Target, bacterial mandelate racemase: MKITDIETIAIEMPLPKTFKGSYYHMTHRCTIITRVYTDEGIIGECYNGDEFETQAEILKIIHEEIKPKVIGLDIFSSEQVWQAALAPTYNILRDRKLATNAQACIDSAVLDAWGKALGQPLYKLWGGYRDSLQVIAIAGYYEDGKKLADFGTEMEALRKDGLAGCKFKVGGRSPEEDAARVKAARSAVGDDFILCVDANQGFTQRDAIKFGLLVQDCNIRWFEEPCRWYNDRSSMALVRQVTGIPVAAGQSEYHRGGCRDLMVDRSIDVCNFDASWSGGPTEWRRVAAMAMSFEVQMGHHEEPQVSAHLLASIPHGTYMEVFHPDRDPLFYSLVENRNAFDNGVYKVPDGPGWGLKLDEKTIAKFRVN

Starting minibinder: MRRLLRRIAESAESLPARGSRRRTRYDPRSVSPSQAVSMTDEEFEEVGAELLFSDDDADMDLLTALILARFFS

All structures and binding effects here are computed, not measured.

## Positions 52 and 57

Problem: Is the binder's Leu52→Trp/Asp57→Glu variant predicted to at least match the reference, the best design so far (initially the starting one)?

Solution: No, it falls far short, with no reliable bound structure. In the reference, Leu52 rests against target Leu213 and Leu214, and Asp57 forms a salt bridge with target Arg206. Tryptophan may be too bulky, but neither swap is tested alone.

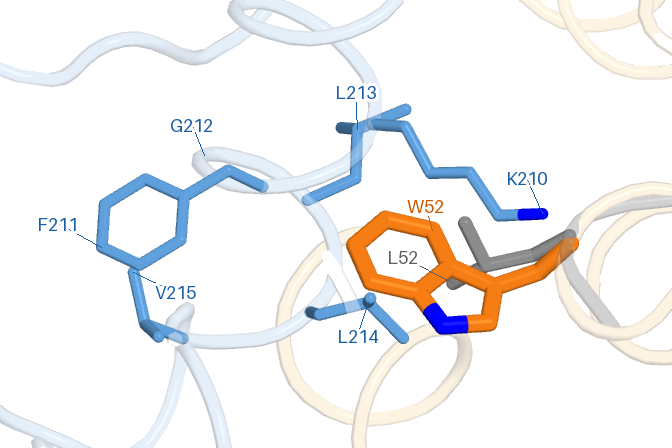
Leu52→Trp overlaid on the reference pose near target Lys210, Leu213 and Leu214, with the old side chain gray, the new orange and target residues blue. These views use one predicted model apiece and draw its polar contacts as dashes; the description keeps to bonds found in a majority of the models.

## Positions 10 and 52

Problem: Does Glu10→Ala/Leu52→Ile give tighter or looser predicted binding?

Solution: Looser. Ala10 removes a negative charge near target Asp217. Ile52 keeps both leucine contacts and adds a backbone hydrogen bond to target Lys210, while binder Met60 loses touch with target Arg206. These mixed changes give no clear explanation.

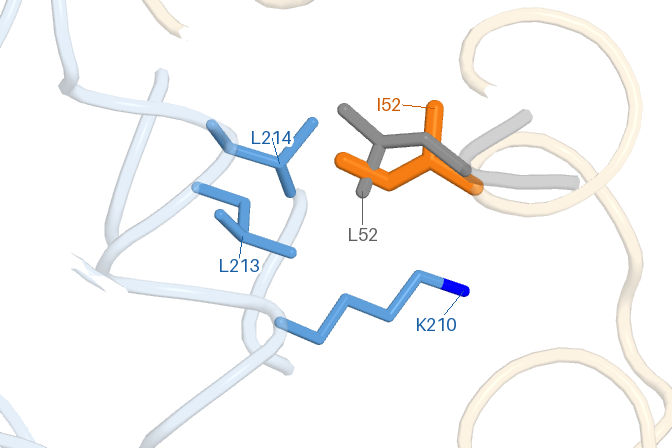
Leu52→Ile beside target Lys210, Leu213 and Leu214.

## Position 2

Problem: Does modelled binding survive Arg2→Phe intact?

Solution: No, it weakens. Both side chains only graze target Gln216, so the contacts do not explain the loss.

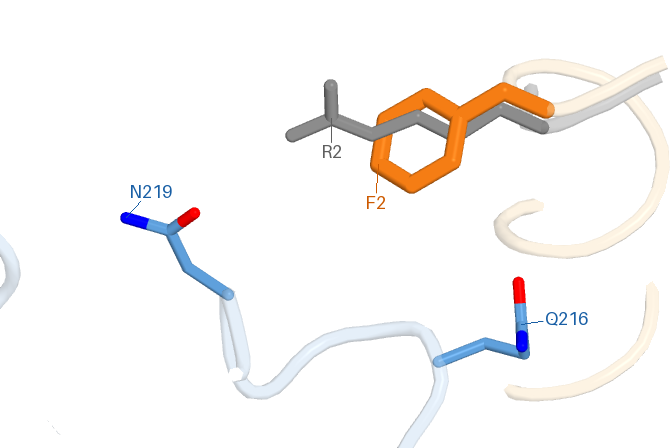
Arg2→Phe near target Gln216 and Asn219.

## Position 10

Problem: How is predicted binding affected by Glu10→Gln?

Solution: Hardly at all, so the reference stands. Glutamine removes the like charge beside target Asp217 but scarcely reaches that residue. Neutralizing this position is apparently not enough to help.

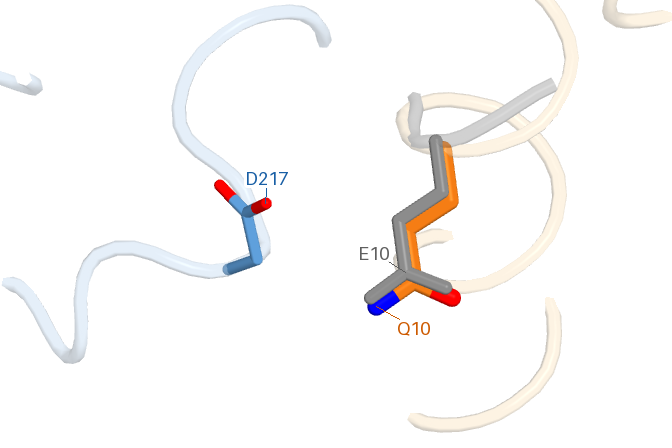
Glu10→Gln near target Asp217.

## Positions 9 and 64

Problem: Is Ala9→Met/Thr64→Trp expected to be at least as good as the reference?

Solution: No, it is far worse and finds no dependable pose. In the reference, Ala9 skims target Leu213, Leu214 and Gln216, while Thr64 sits against target Val242. Either larger side chain could crowd the interface.

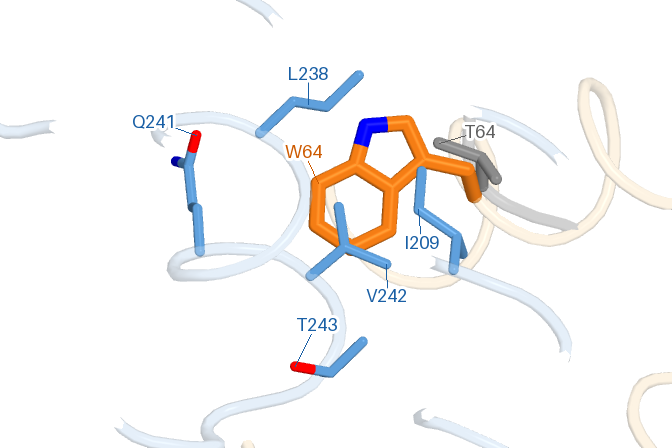
Thr64→Trp overlaid on the reference pose near target Ile209, Leu238 and Val242.

## Position 5

Problem: Does Leu5→Thr tighten or loosen modelled binding?

Solution: It loosens it greatly, leaving the binder's placement uncertain. Leu5, in the first helix, nestles against target Leu213, Gln216 and Thr243. Threonine is shorter, more polar and less suited to helices, so it probably cannot fill that spot.

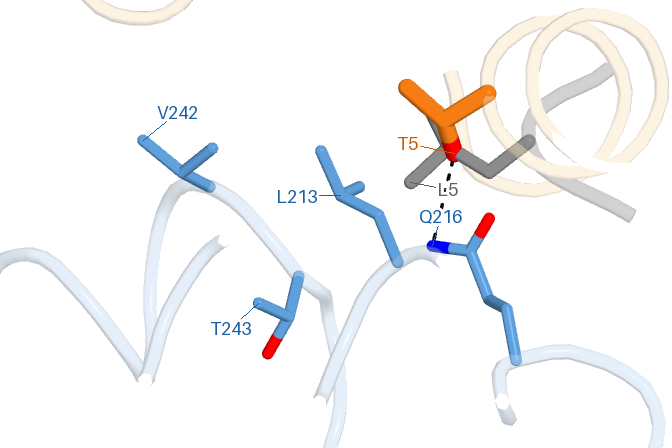
Leu5→Thr among target Leu213, Gln216, Val242 and Thr243.

## Position 72

Problem: Does predicted binding hold up under Phe72→Leu?

Solution: No, it weakens. Leucine still meets target Gln241, but binder Leu68 loses its contact with that residue. A flat ring may suit this end of the fourth helix better.

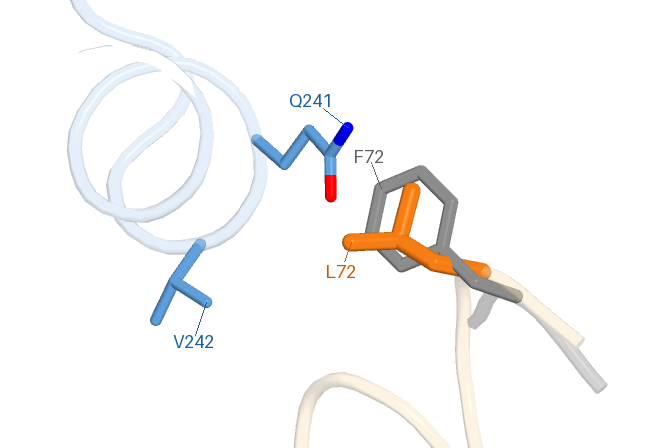
Phe72→Leu beside target Gln241 and Val242.

## Positions 13 and 23

Problem: What does Glu13→Asp/Arg23→Ser do to computed binding?

Solution: Very little, and the reference stays. Asp13 preserves the salt bridge to target Lys183 and remains near the like charge of target Asp217. Position 23, in a loop, has no lasting target contact either way.

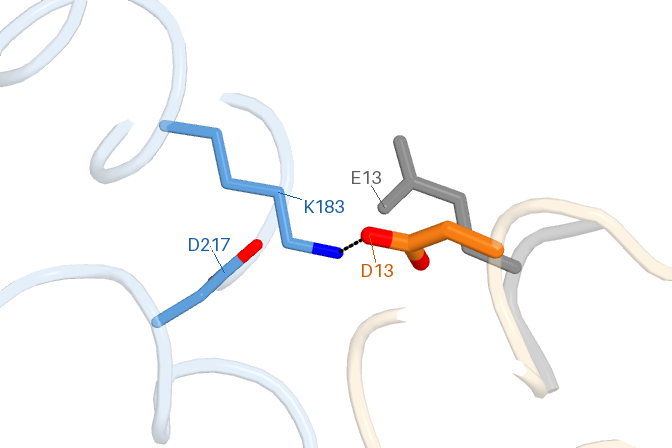
Glu13→Asp near target Lys183 and Asp217.

## Position 64

Problem: Does Thr64→Tyr meet the reference's standard in the predictions?

Solution: No, it misses widely, with no trustworthy bound arrangement. This swap alone is enough to unsettle the modelled complex. Together with the tryptophan variant, it suggests that threonine's place against target Val242 has no room for a large ring.

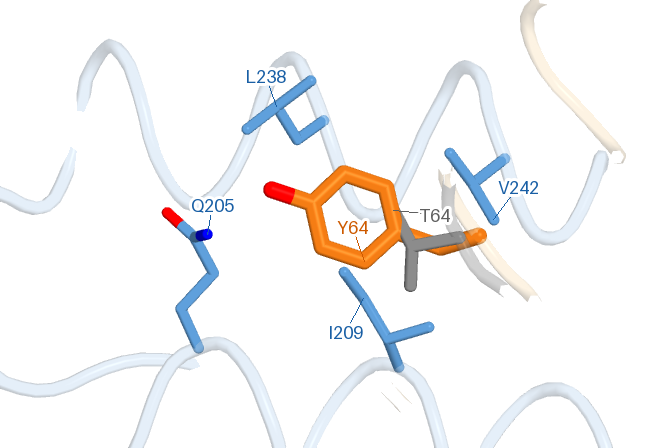
Thr64→Tyr near target Gln205, Ile209, Leu238 and Val242.

## Positions 60 and 72

Problem: Is Met60→Leu/Phe72→His predicted to bind more tightly or more loosely?

Solution: More tightly, and it becomes the reference. Leu60 keeps methionine's contacts with target Arg206 and Lys210 but gives up Ile209. His72 retains a ring against target Gln241 and adds a hydrogen bond to its backbone. Binder Glu10 and Phe53 also gain contacts with target Asp217 and Leu214, respectively. The hydrogen bond plausibly helps, though the two swaps cannot be credited separately.

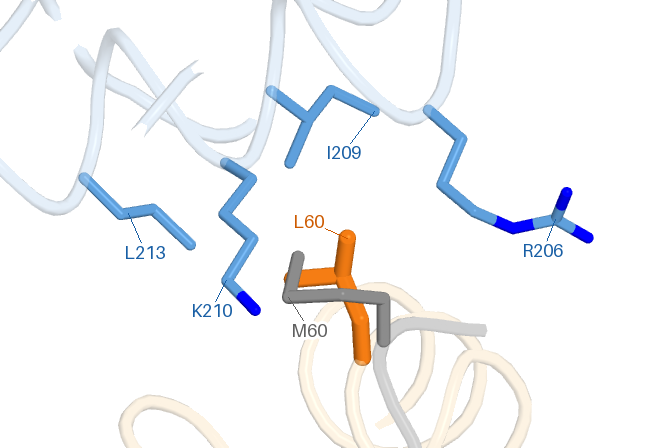
Met60→Leu among target Arg206, Ile209, Lys210 and Leu213.

## Position 10 again

Problem: Does computed binding come through Glu10→Arg intact?

Solution: Yes, and it improves greatly, making this the new reference. Arginine turns the like-charge pairing with target Asp217 into a salt bridge, although binder Phe53 loses its contact with target Leu214. Since neutral glutamine changed little earlier, the gain probably comes from adding attraction more than from removing repulsion.

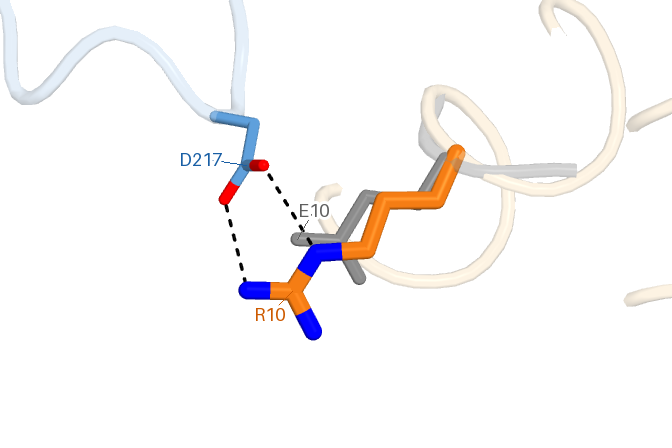
Glu10→Arg beside target Asp217.

## Positions 13 and 62

Problem: How does modelled binding respond to Glu13→Asp/Leu62→Arg?

Solution: Negatively. Asp13 loses the salt bridge to target Lys183, and position 62 has no persistent target contact before or after. Aspartate held that bridge in an earlier variant, so its shorter reach may be marginal. Arg62 could also disturb the binder's own fold.

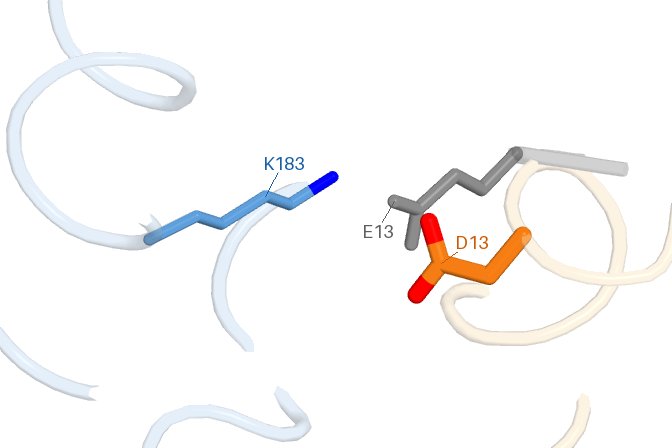
Glu13→Asp near target Lys183.

## Positions 6 and 57

Problem: Can Arg6→Tyr/Asp57→Lys equal the reference in predicted binding?

Solution: No, it falls far below. Tyr6 still touches target Asp217 but loses Gln216. Lys57 replaces the salt bridge to target Arg206 with a like-charge pairing, and binder Glu13 loses its bridge to target Lys183. The charge reversal is a likely contributor, but is not isolated.

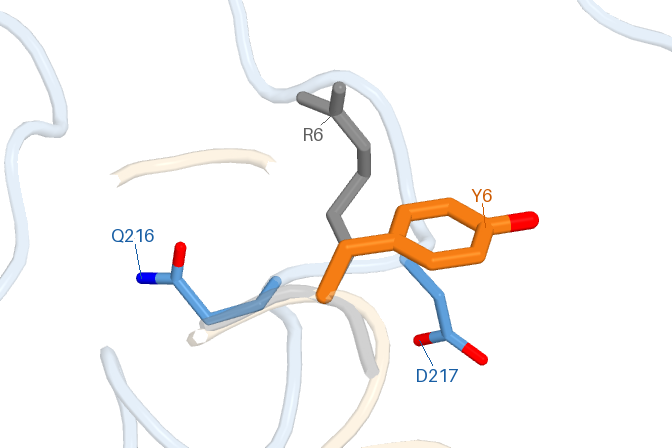
Arg6→Tyr beside target Gln216 and Asp217.

## Positions 10 and 13

Problem: Should Arg10→Ala/Glu13→Gln bind more tightly or more loosely, by computation?

Solution: More loosely. Ala10 no longer engages target Asp217, and Gln13 offers target Lys183 a hydrogen bond in place of a salt bridge. Losing both charge pairs probably accounts for the decline.

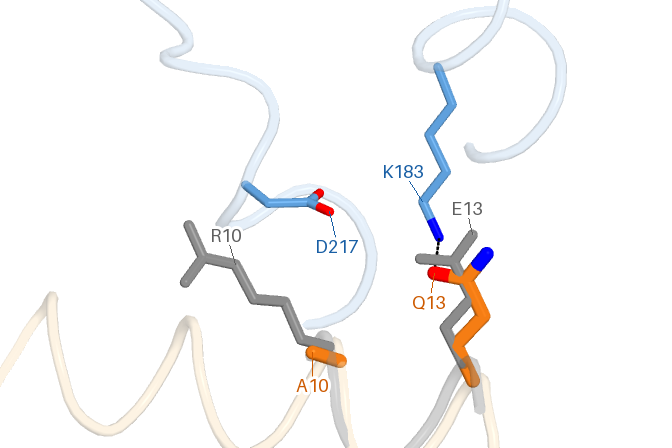
Arg10→Ala and Glu13→Gln near target Asp217 and Lys183.

## Positions 12 and 15

Problem: Is predicted binding preserved with Ala12→Val/Leu15→Ala?

Solution: No, it weakens. Neither position keeps contact with the target before or after, so the interface offers no explanation. Valine's poorer helix preference, or the loss of leucine's bulk, may unsettle the first helix.

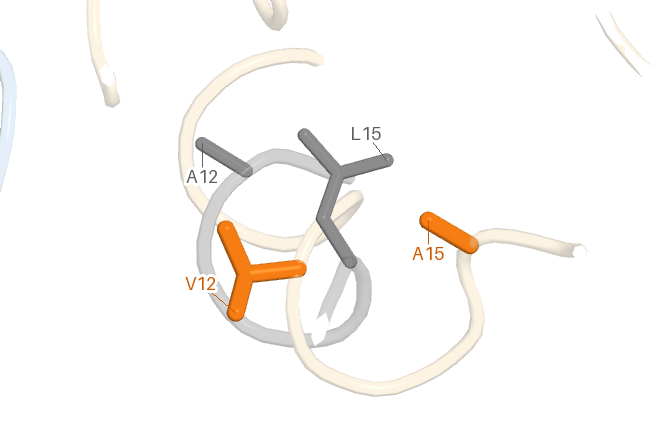
Ala12→Val and Leu15→Ala, with no target residue close enough to draw.

## What the target wants

The best design carries Glu10→Arg/Met60→Leu/Phe72→His. It has a confidently modelled interface and is predicted to bind far better than the start.

Final sequence: MRRLLRRIARSAESLPARGSRRRTRYDPRSVSPSQAVSMTDEEFEEVGAELLFSDDDADLDLLTALILARFHS

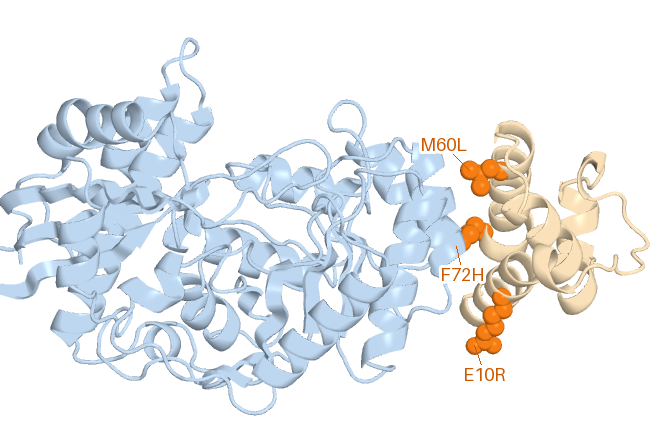
The final complex, with the target pale blue, the binder pale orange and side chains that differ from the start as orange spheres.

The predictions favor a nonpolar core around target Leu213, Leu214, Leu238 and Val242, covered by binder Leu5, Leu52, Leu63, Ile67 and Leu68, with compact Thr64 against Val242.

Around that core, they favor complementary charges: binder Arg10 for target Asp217, Glu13 for target Lys183, and Asp57 and Asp61 for target Arg206. Arg10 is the clearest single gain. Binder Arg6 lies against target Gln216 and Asp217, and Leu60 against target Arg206 and Lys210. At the edges, binder Arg2 and His72 hydrogen-bond to the backbone of target Gly244 and Gln241, respectively.

Single swaps argue against threonine at binder position 5, tyrosine at 64, phenylalanine at 2 and leucine at 72. Paired swaps suggest, less firmly, avoiding bulk at 52, a positive charge at 57, and changes within the first helix even where it does not meet the target.